Editing a minibinder against a bacterial pilus assembly protein

The target is a bacterial pilus assembly protein.

Target sequence: MTARIADAGFIIALNSSDPGERSWARGVLGKWKAPFVTCEGALVEAAHFCSPALVTRLVEDGDFVVAFDLAEQIGPVRALLEKYQDQEMDLTDACVVRMSELFPDCRVFSVDSDFKVYRRFRDRTIPTVYPPDLE

Starting binder sequence: NDDDDVQSFNPKVTPKQRRDFKEFMKKVIKVLRKLMSKEDEGILDELYEAVKKGNARRIKRLLEKLLKRAKTKRAKKTVKRGMRRLRGVM

Predicted structure:
Amino acid sequence: MTARIADAGFIIALNSSDPGERSWARGVLGKWKAPFVTCEGALVEAAHFCSPALVTRLVEDGDFVVAFDLAEQIGPVRALLEKYQDQEMDLTDACVVRMSELFPDCRVFSVDSDFKVYRRFRDRTIPTVYPPDLE
Amino acid sequence: NDDDDVQSFNPKVTPKQRRDFKEFMKKVIKVLRKLMSKEDEGILDELYEAVKKGNARRIKRLLEKLLKRAKTKRAKKTVKRGMRRLRGVM
């Protein structure tokens, strides 16, 4: 089964005041029986822009599962941060990129076009689903 | 409310959507105060006032200025989140 990886932008989009973005994100959330996987950093980041009650409910209800251990993955994450130092890659982005290597059959759900620039497995593109306006 | 800036807000945007946009922008500003340099505090104060007044054109101009000045990816992402929401109400 293809892993569905959520970054913070996708989680934030679930409550967007833009009806198109919100409808896209909620439609994606509702289409599959399997949960999204994410990292704690993405949840904490999203909570700054959503209610903490919403973010924690999504995890409690099983819509999102934390499937990343930063301490275990610190070496590869640090290597990604060094590789993308000139782009000032943030830690959550590095975690999401690393998750795409841990789940090779995956799709990343994001509103951040930088995933078009990042690579996994050294030089491969990351399969990413964007809202229609970012294509 | 800045009624003179009608072109900056889409006429189909509801009062609830405008309030939700303003609330989101206040969160954007709160995050940017932690991420931007002290020299940018004046621009953030102007942005806060523009959000309170609902001056979409001024909000856009100030976000563009902040994007150019942002020195970290997290600051740039935060500005872009505000810009995406602004597009939804213009």
């Amino acid at each position: 089964m293809t892993a569905r990886i959520a970054d913070a932008g996708f989680i934030i989009a679930l409550n967007s005041s833009d009806p198109g973005e919100r409808s896209w994100a909620r439609g994606v959330l509702g289409k599959w029986k399997a949960p999204f996987v994410t990292c704690e950093g993405a949840l904490v980041e999203a909570a700054h822009f959503c209610s903490p009650a919403l973010v924690t409910r999504l995890v409690e209800d099983g819509d999102f599962v934390v499937a990343f251990d930063l301490a275990e993955q610190i070496g590869p994450v640090r290597a990604l941060l060094e590789k993308y130092q000139d782009q000032e890659m943030d830690l959550t982005d590095a975690c999401v990129v690393r998750m795409s290597e841990l789940f090779p059959d995956c799709r990343v759900f994001s509103v951040d076009s930088d995933f078009k620039v990042y690579r996994r497995f050294r030089d491969r593109t990351i399969p990413t689903v964007y809202p229609p306006d970012l294509e | 409310n800045d009624d003179d800036d009608v072109q900056s807000f889409n006429p189909k945007v509801t009062p609830k959507q405008r309030r939700d946009f303003k609330e989101f922008m206040k969160k954007v500003i709160k995050v940017l105060r932690k991420l931007m340099s002290k020299e940018d505090e004046g621009i953030l104060d102007e942005l806060y006032e523009a959000v309170k007044k609902g001056n979409a054109r001024r909000i856009k101009r100030l976000l563009e200025k902040l994007l150019k000045r942002a020195k970290t990816k997290r600051a740039k992402k935060t500005v872009k989140r505000g810009m995406r929401r602004l597009r939804g109400v213009m």

All structures and outcomes here are computed predictions, and none has been confirmed by experiment.

The first step makes V28→F + K73→R + R85→Q on the binder, and predicted binding goes down relative to the parent sequence, meaning the best design so far. Binder F28 rests against target F49, as the valine did. R73 keeps the salt bridge to target D114 but hydrogen-bonds to target Q87 instead of Y118. Neutral Q85 loses the salt bridge to target E21, and binder K77 releases target E45 and D90. Lost charge pairing probably outweighs the new hydrogen bonds. The edits are dropped.

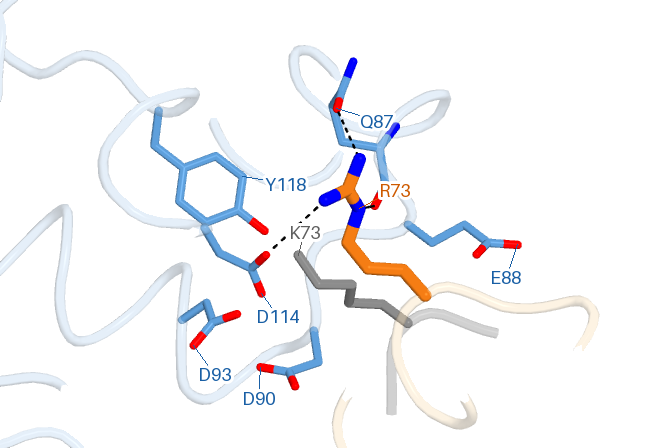
Binder K73→R near target Q87, E88, D114 and Y118, with the old side chain gray, the new one orange and target residues blue. Only one of the repeated predictions is pictured each time, with dashes for its possible hydrogen bonds; the text follows the consensus of the predictions, so the two can differ.

The binder is altered by F21→M + K27→V + R87→Y, and its predicted grip loosens. M21 gives up a marginal touch on target S17, while V27 still lies against target F49. The clearest loss is at binder position 87, where arginine paired with target D133 and uncharged tyrosine finds no lasting partner. The parent sequence stays.

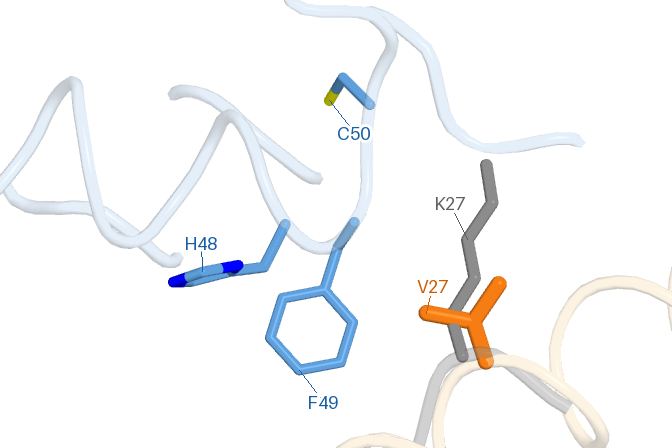
Binder K27→V beside target H48, F49 and C50.

If V28→L + R74→D is introduced, binding is predicted to suffer. Binder L28 preserves the contact with target F49. Binder R74 only grazed target D90, but aspartate puts a negative charge next to that acid. Repulsion is the likely cost, and neither edit is kept.

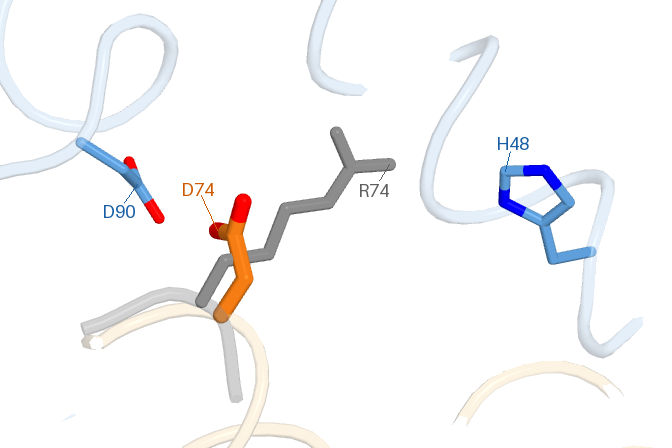
Binder R74→D near target H48 and D90.

With F21→W + K77→L on the binder, computed binding falls below that of the parent sequence. W21, like the phenylalanine, only brushes target S17. Binder K77 formed salt bridges with target E45, D90 and D93, whereas leucine merely skims target E45 and D112. A hydrocarbon side chain seems a poor match for this acidic cluster, and the pair is discarded.

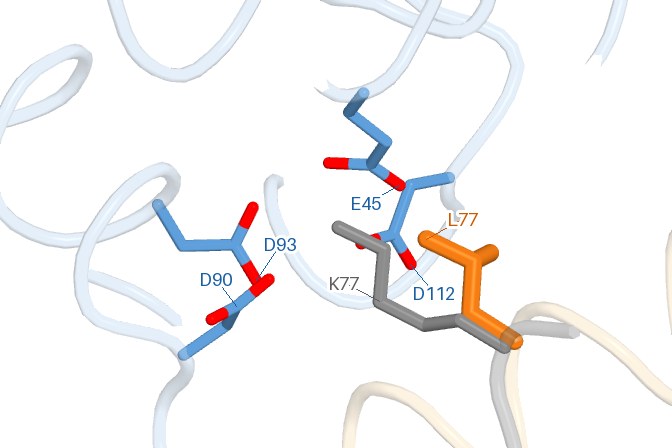
Binder K77→L among target E45, D90, D93 and D112.

Altering the binder by K73→L + R84→K greatly loosens its expected grip. In the parent sequence, K73 pairs with target D114 and hydrogen-bonds to Y118, while R84 bridges target E21 and D133. Leucine removes a charge, and lysine lacks arginine's broad, forked hydrogen-bonding group. Either could matter, but the variant cannot be placed reliably on the target, so its contacts are unknown. It is set aside.

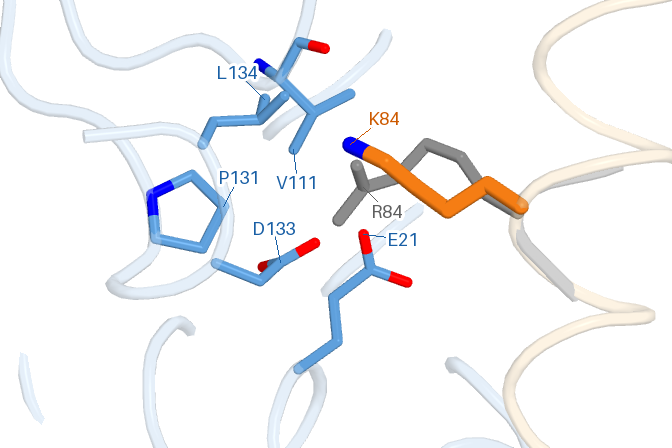
Binder R84→K, overlaid on the parent sequence's pose, near target E21, V111 and D133.

If the binder receives F21→L + K77→L, the prediction is weaker binding. Neither leucine holds a stable contact, so the salt bridges from position 77 to target E45, D90 and D93 vanish again. Binder K73 picks up target D93 and D112, apparently without making up the difference. Two setbacks sharing K77→L suggest that the lysine matters, though both also changed binder F21. The parent sequence is retained.

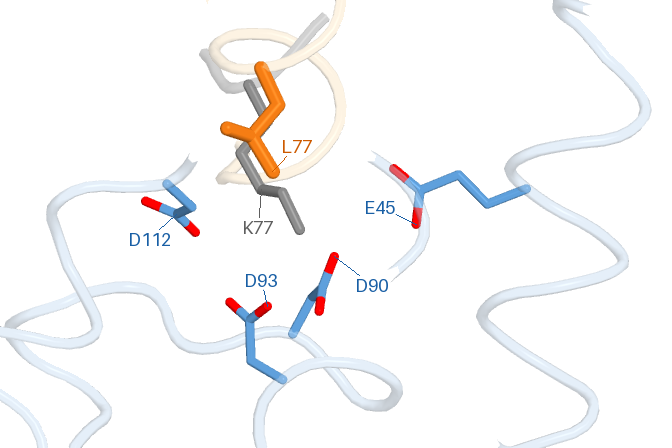
Binder K77→L with target E45, D90, D93 and D112.

D20→Y + F24→R on the binder sends predicted binding far down. In the parent sequence, D20 lies against target S17, and F24 covers the hydrophobic target residues I12 and F49. Burying a charged arginine there would plausibly be costly, but no trustworthy arrangement of the complex emerges to support that reading. Both edits are rejected.

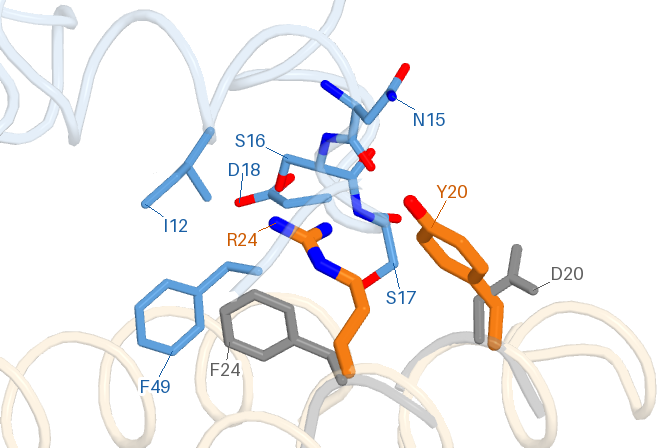
Binder D20→Y + F24→R, overlaid on the parent sequence's pose, near target I12, S17 and F49.

The next step alters the binder by D20→Q + F21→R + T78→M, leaving its modelled grip much looser. Q20 leaves target S17, which R21 hardly reaches. M78 still meets target F49, but binder V31 loses that ring, and binder K77 and R85 lose their salt bridges to target E45 and E21, respectively. The longer methionine may wedge the surfaces apart. Nothing is carried forward.

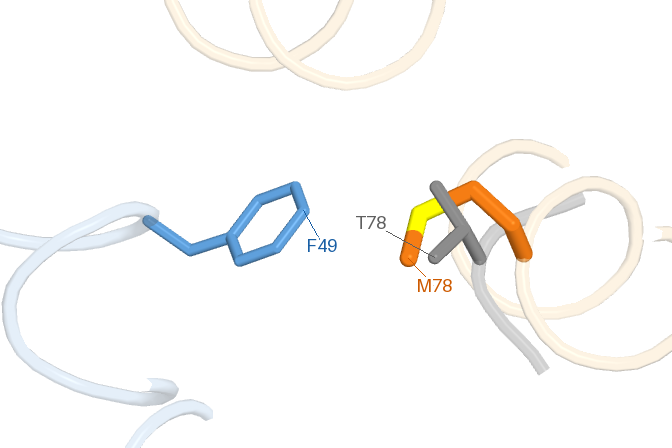
Binder T78→M beside target F49.

If Q17→R + T72→I + T78→A is introduced, predicted binding improves. On the binder's first helix, R17 settles against target P19, which glutamine only brushed. Loop residue I72 stays at the fringe of target E88. On the fourth helix, A78 keeps the contact with target F49 using less bulk, perhaps allowing a closer fit, and binder V31 now reaches target H48. No edit can be credited alone, and all three enter the new parent sequence.

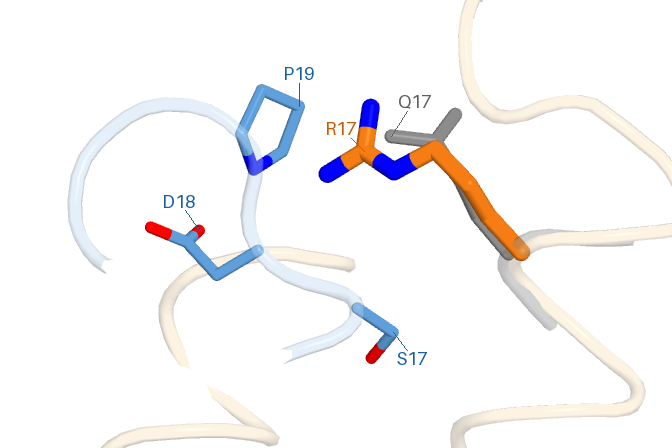
Binder Q17→R near target S17, D18 and P19.

With F21→Y + K76→E + R81→L on the binder, predicted binding drops far below the new parent sequence. Y21 remains peripheral. E76 replaces a salt bridge to target E88 with a like charge near target D114. L81 keeps target F49 but gives up arginine's packing against target I12 and its salt bridge to E45. Both the charge reversal and the shorter reach probably hurt, and the edits are dropped.

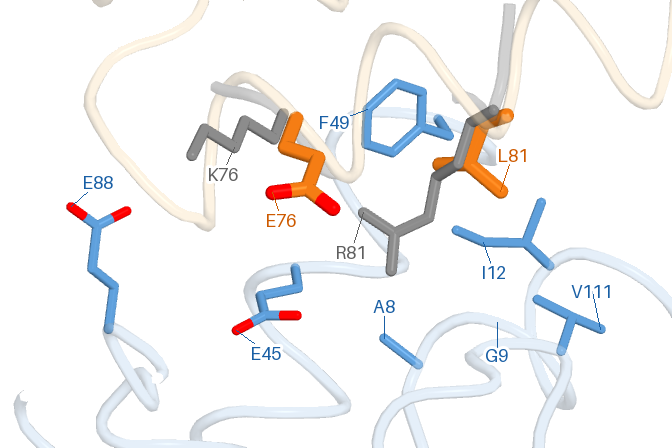
Binder R81→L and K76→E with target I12, E45, F49 and E88.

The binder is altered by R18→Q + R81→Y, and its predicted grip tightens. Binder position 18 has no lasting contact before or after. Y81 lies across target G9, I12 and F49 and hydrogen-bonds to E45 in place of the old salt bridge. Tyrosine seems to suit this mixed patch, offering a ring to the hydrophobic part and a hydroxyl to the acid, although it is not tested alone. Both edits join the parent sequence.

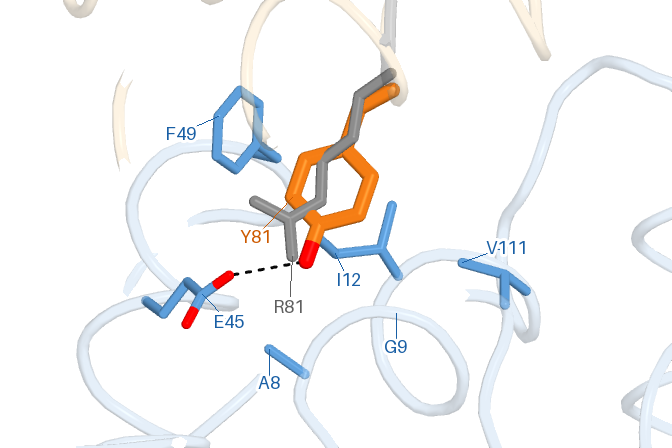
Binder R81→Y among target G9, I12, E45 and F49.

If V31→A + Y81→I is introduced, binding is expected to be severely impaired. A31 no longer reaches target H48 and F49. I81 retains only target F49, with no hydroxyl to offer E45, and binder A78 also slips off F49. The smaller side chains appear to leave this patch poorly covered, so the parent sequence stands.

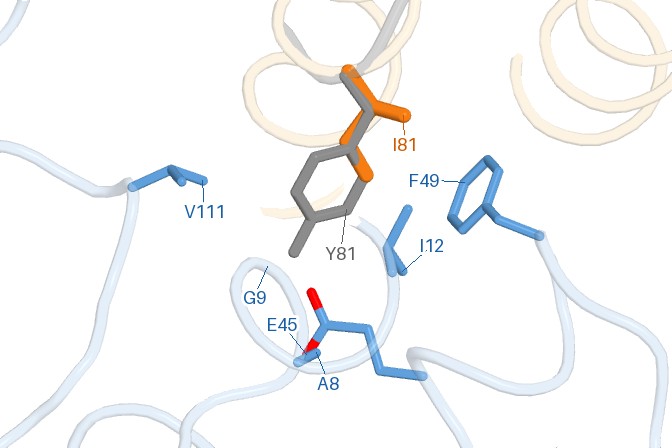
Binder Y81→I among target G9, I12, E45 and F49.

T14→S + R74→Q + R87→K on the binder leaves predicted binding about level with the parent sequence. Loop position 14 makes no stable contact either way. Q74 exchanges a hydrogen bond to target H48 for packing against target D90, and K87 preserves the salt bridge to target D133, suggesting that either positive side chain can serve there. Without a clear gain, the edits are not adopted.

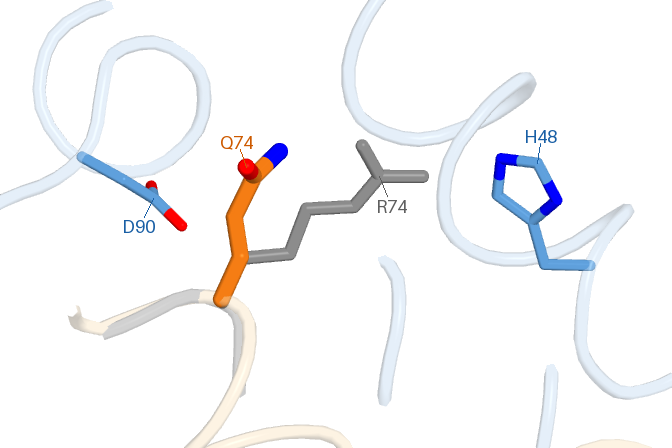
Binder R74→Q near target H48 and D90.

Changing the binder by F24→Y + K27→M + A78→G sharply loosens its computed grip. Y24 still covers target I12 and F49, and M27 still meets F49, but G78 scarcely touches that ring. Glycine removes alanine's methyl group and tends to destabilize helices, while the added hydroxyl of Y24 may be awkward to bury. The modest contact changes alone do not explain so large a drop. The variant is discarded.

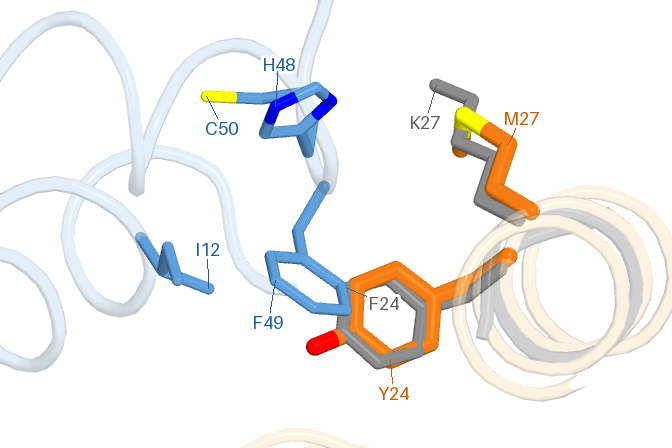
Binder K27→M and F24→Y with target I12, H48, F49 and C50.

If the binder takes R17→L + K71→N + A78→I, the prediction is much weaker binding. L17 lies against target S17 and P19, and loop position 71 remains marginal to target E88. I78 touches target F49, but binder V31 loses it, as happened with methionine at 78. Crowding is again a reasonable inference, and the parent sequence is unchanged.

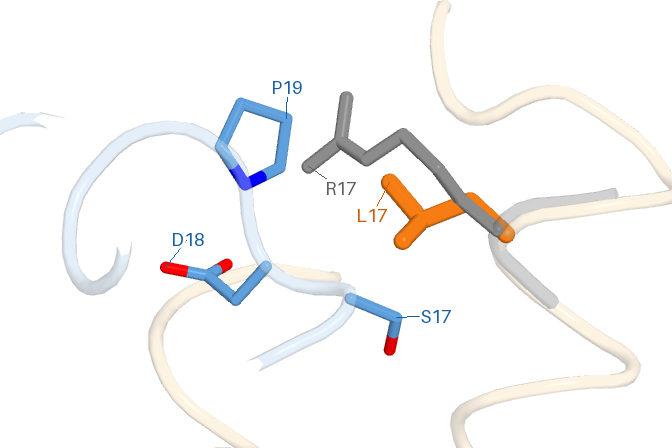
Binder R17→L near target S17, D18 and P19.

R17→Q + K76→E + A78→M on the binder puts modelled binding far below the parent sequence. Q17 lets go of target P19, E76 forfeits the salt bridge to target E88, and M78 contacts target F49 while binder V31 is again parted from it. Each echoes an earlier observation, but their shares of the loss cannot be separated. None is kept.

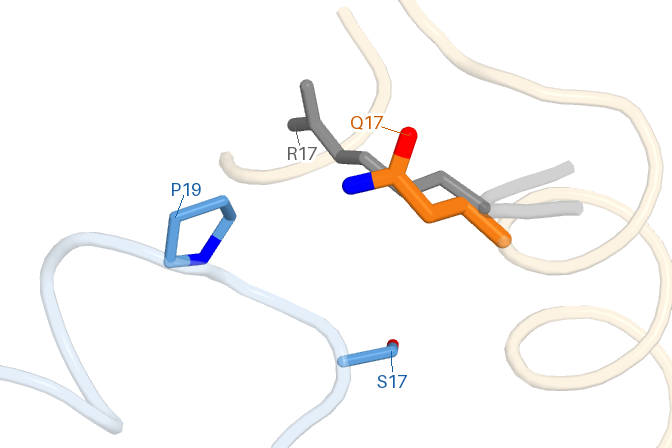
Binder R17→Q near target S17 and P19.

The binder is altered by V28→I + K76→E, which loosens its predicted grip. I28 meets target F49 as valine did. E76 loses target E88 and sits near the like-charged target D114, while binder K73 loses its links to target D93, D112 and Y118. The charge reversal is the likelier cause, since every step containing it has fared poorly. The parent sequence stays.

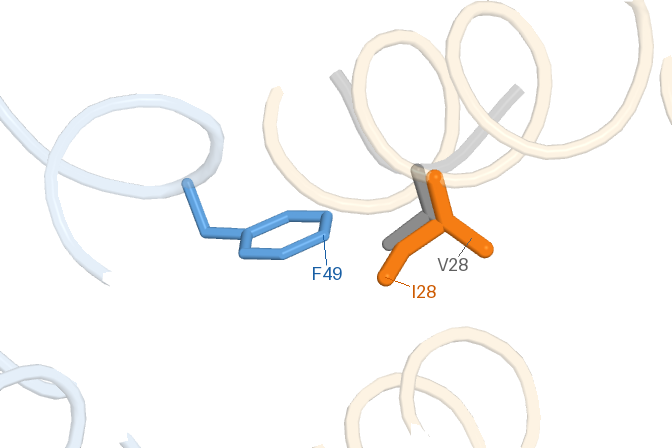
Binder V28→I beside target F49.

If A78→K + R85→K is introduced, predicted binding is greatly impaired. K78 gains a salt bridge to target E45, yet binder V31 loses target F49 and binder Y81 loses target G9. K85 still bonds to target S16 and E21, but lacks arginine's packing on S16 and its hydrogen bond to the target I12 backbone. A new charge pair apparently cannot repay the disturbed fit, and the edits are dropped.

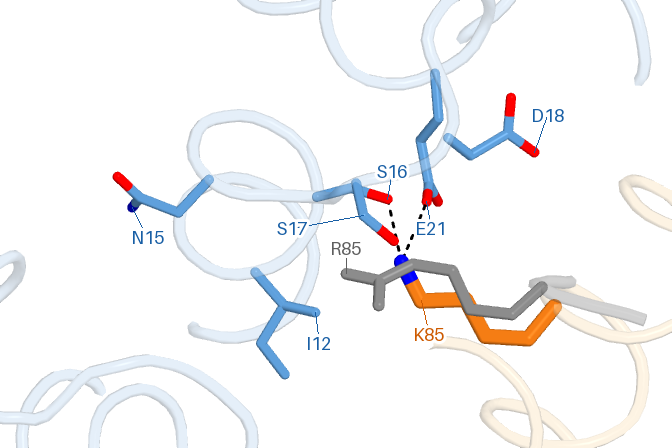
Binder R85→K near target I12, S16 and E21.

The best design overall carries Q17→R + R18→Q + T72→I + T78→A + R81→Y. It is predicted to bind far better than the starting binder, with a confidently modelled interface.

Final binder sequence: NDDDDVQSFNPKVTPKRQRDFKEFMKKVIKVLRKLMSKEDEGILDELYEAVKKGNARRIKRLLEKLLKRAKIKRAKKAVKYGMRRLRGVM

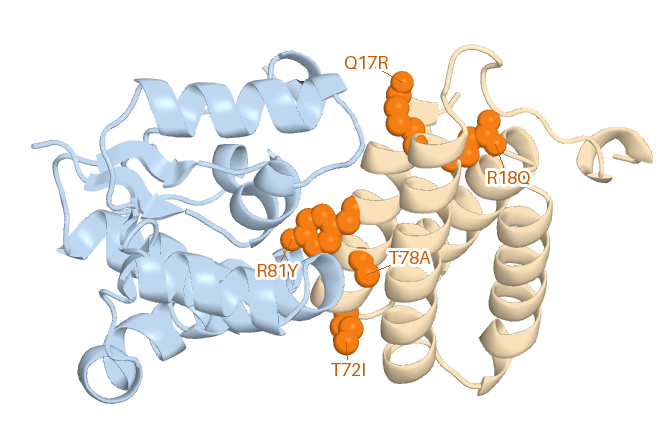
The whole final complex, with the target pale blue, the binder pale orange and side chains that differ from the start as orange spheres.

Against this target, the predictions favor a close hydrophobic fit around its F49, supplied by binder F24, K27, V28, V31, A78 and Y81. Alanine appears to be the best size tried at binder position 78: variants with glycine or bulky residues all fare much worse, and the bulky ones consistently separate binder V31 from target F49. At binder position 81, tyrosine is favored, spanning target G9, I12 and F49 while bonding to E45, which leucine and isoleucine fail to do.

Around that patch, the predictions favor positive side chains. Binder K73, K76 and K77 serve the target's acidic E45, E88, D90, D93, D112 and D114. Binder R84 and R85 engage target E21, R84 and an arginine or lysine at binder position 87 engage target D133, and binder R17 adds packing on target P19. Because the edits came in groups, each preference remains an inference. Taken together, the predictions argue against acids at binder positions 74 and 76, removing the charge at 73, 77, 85 or 87, putting a charge at 24, shrinking 31, and adding bulk at 78.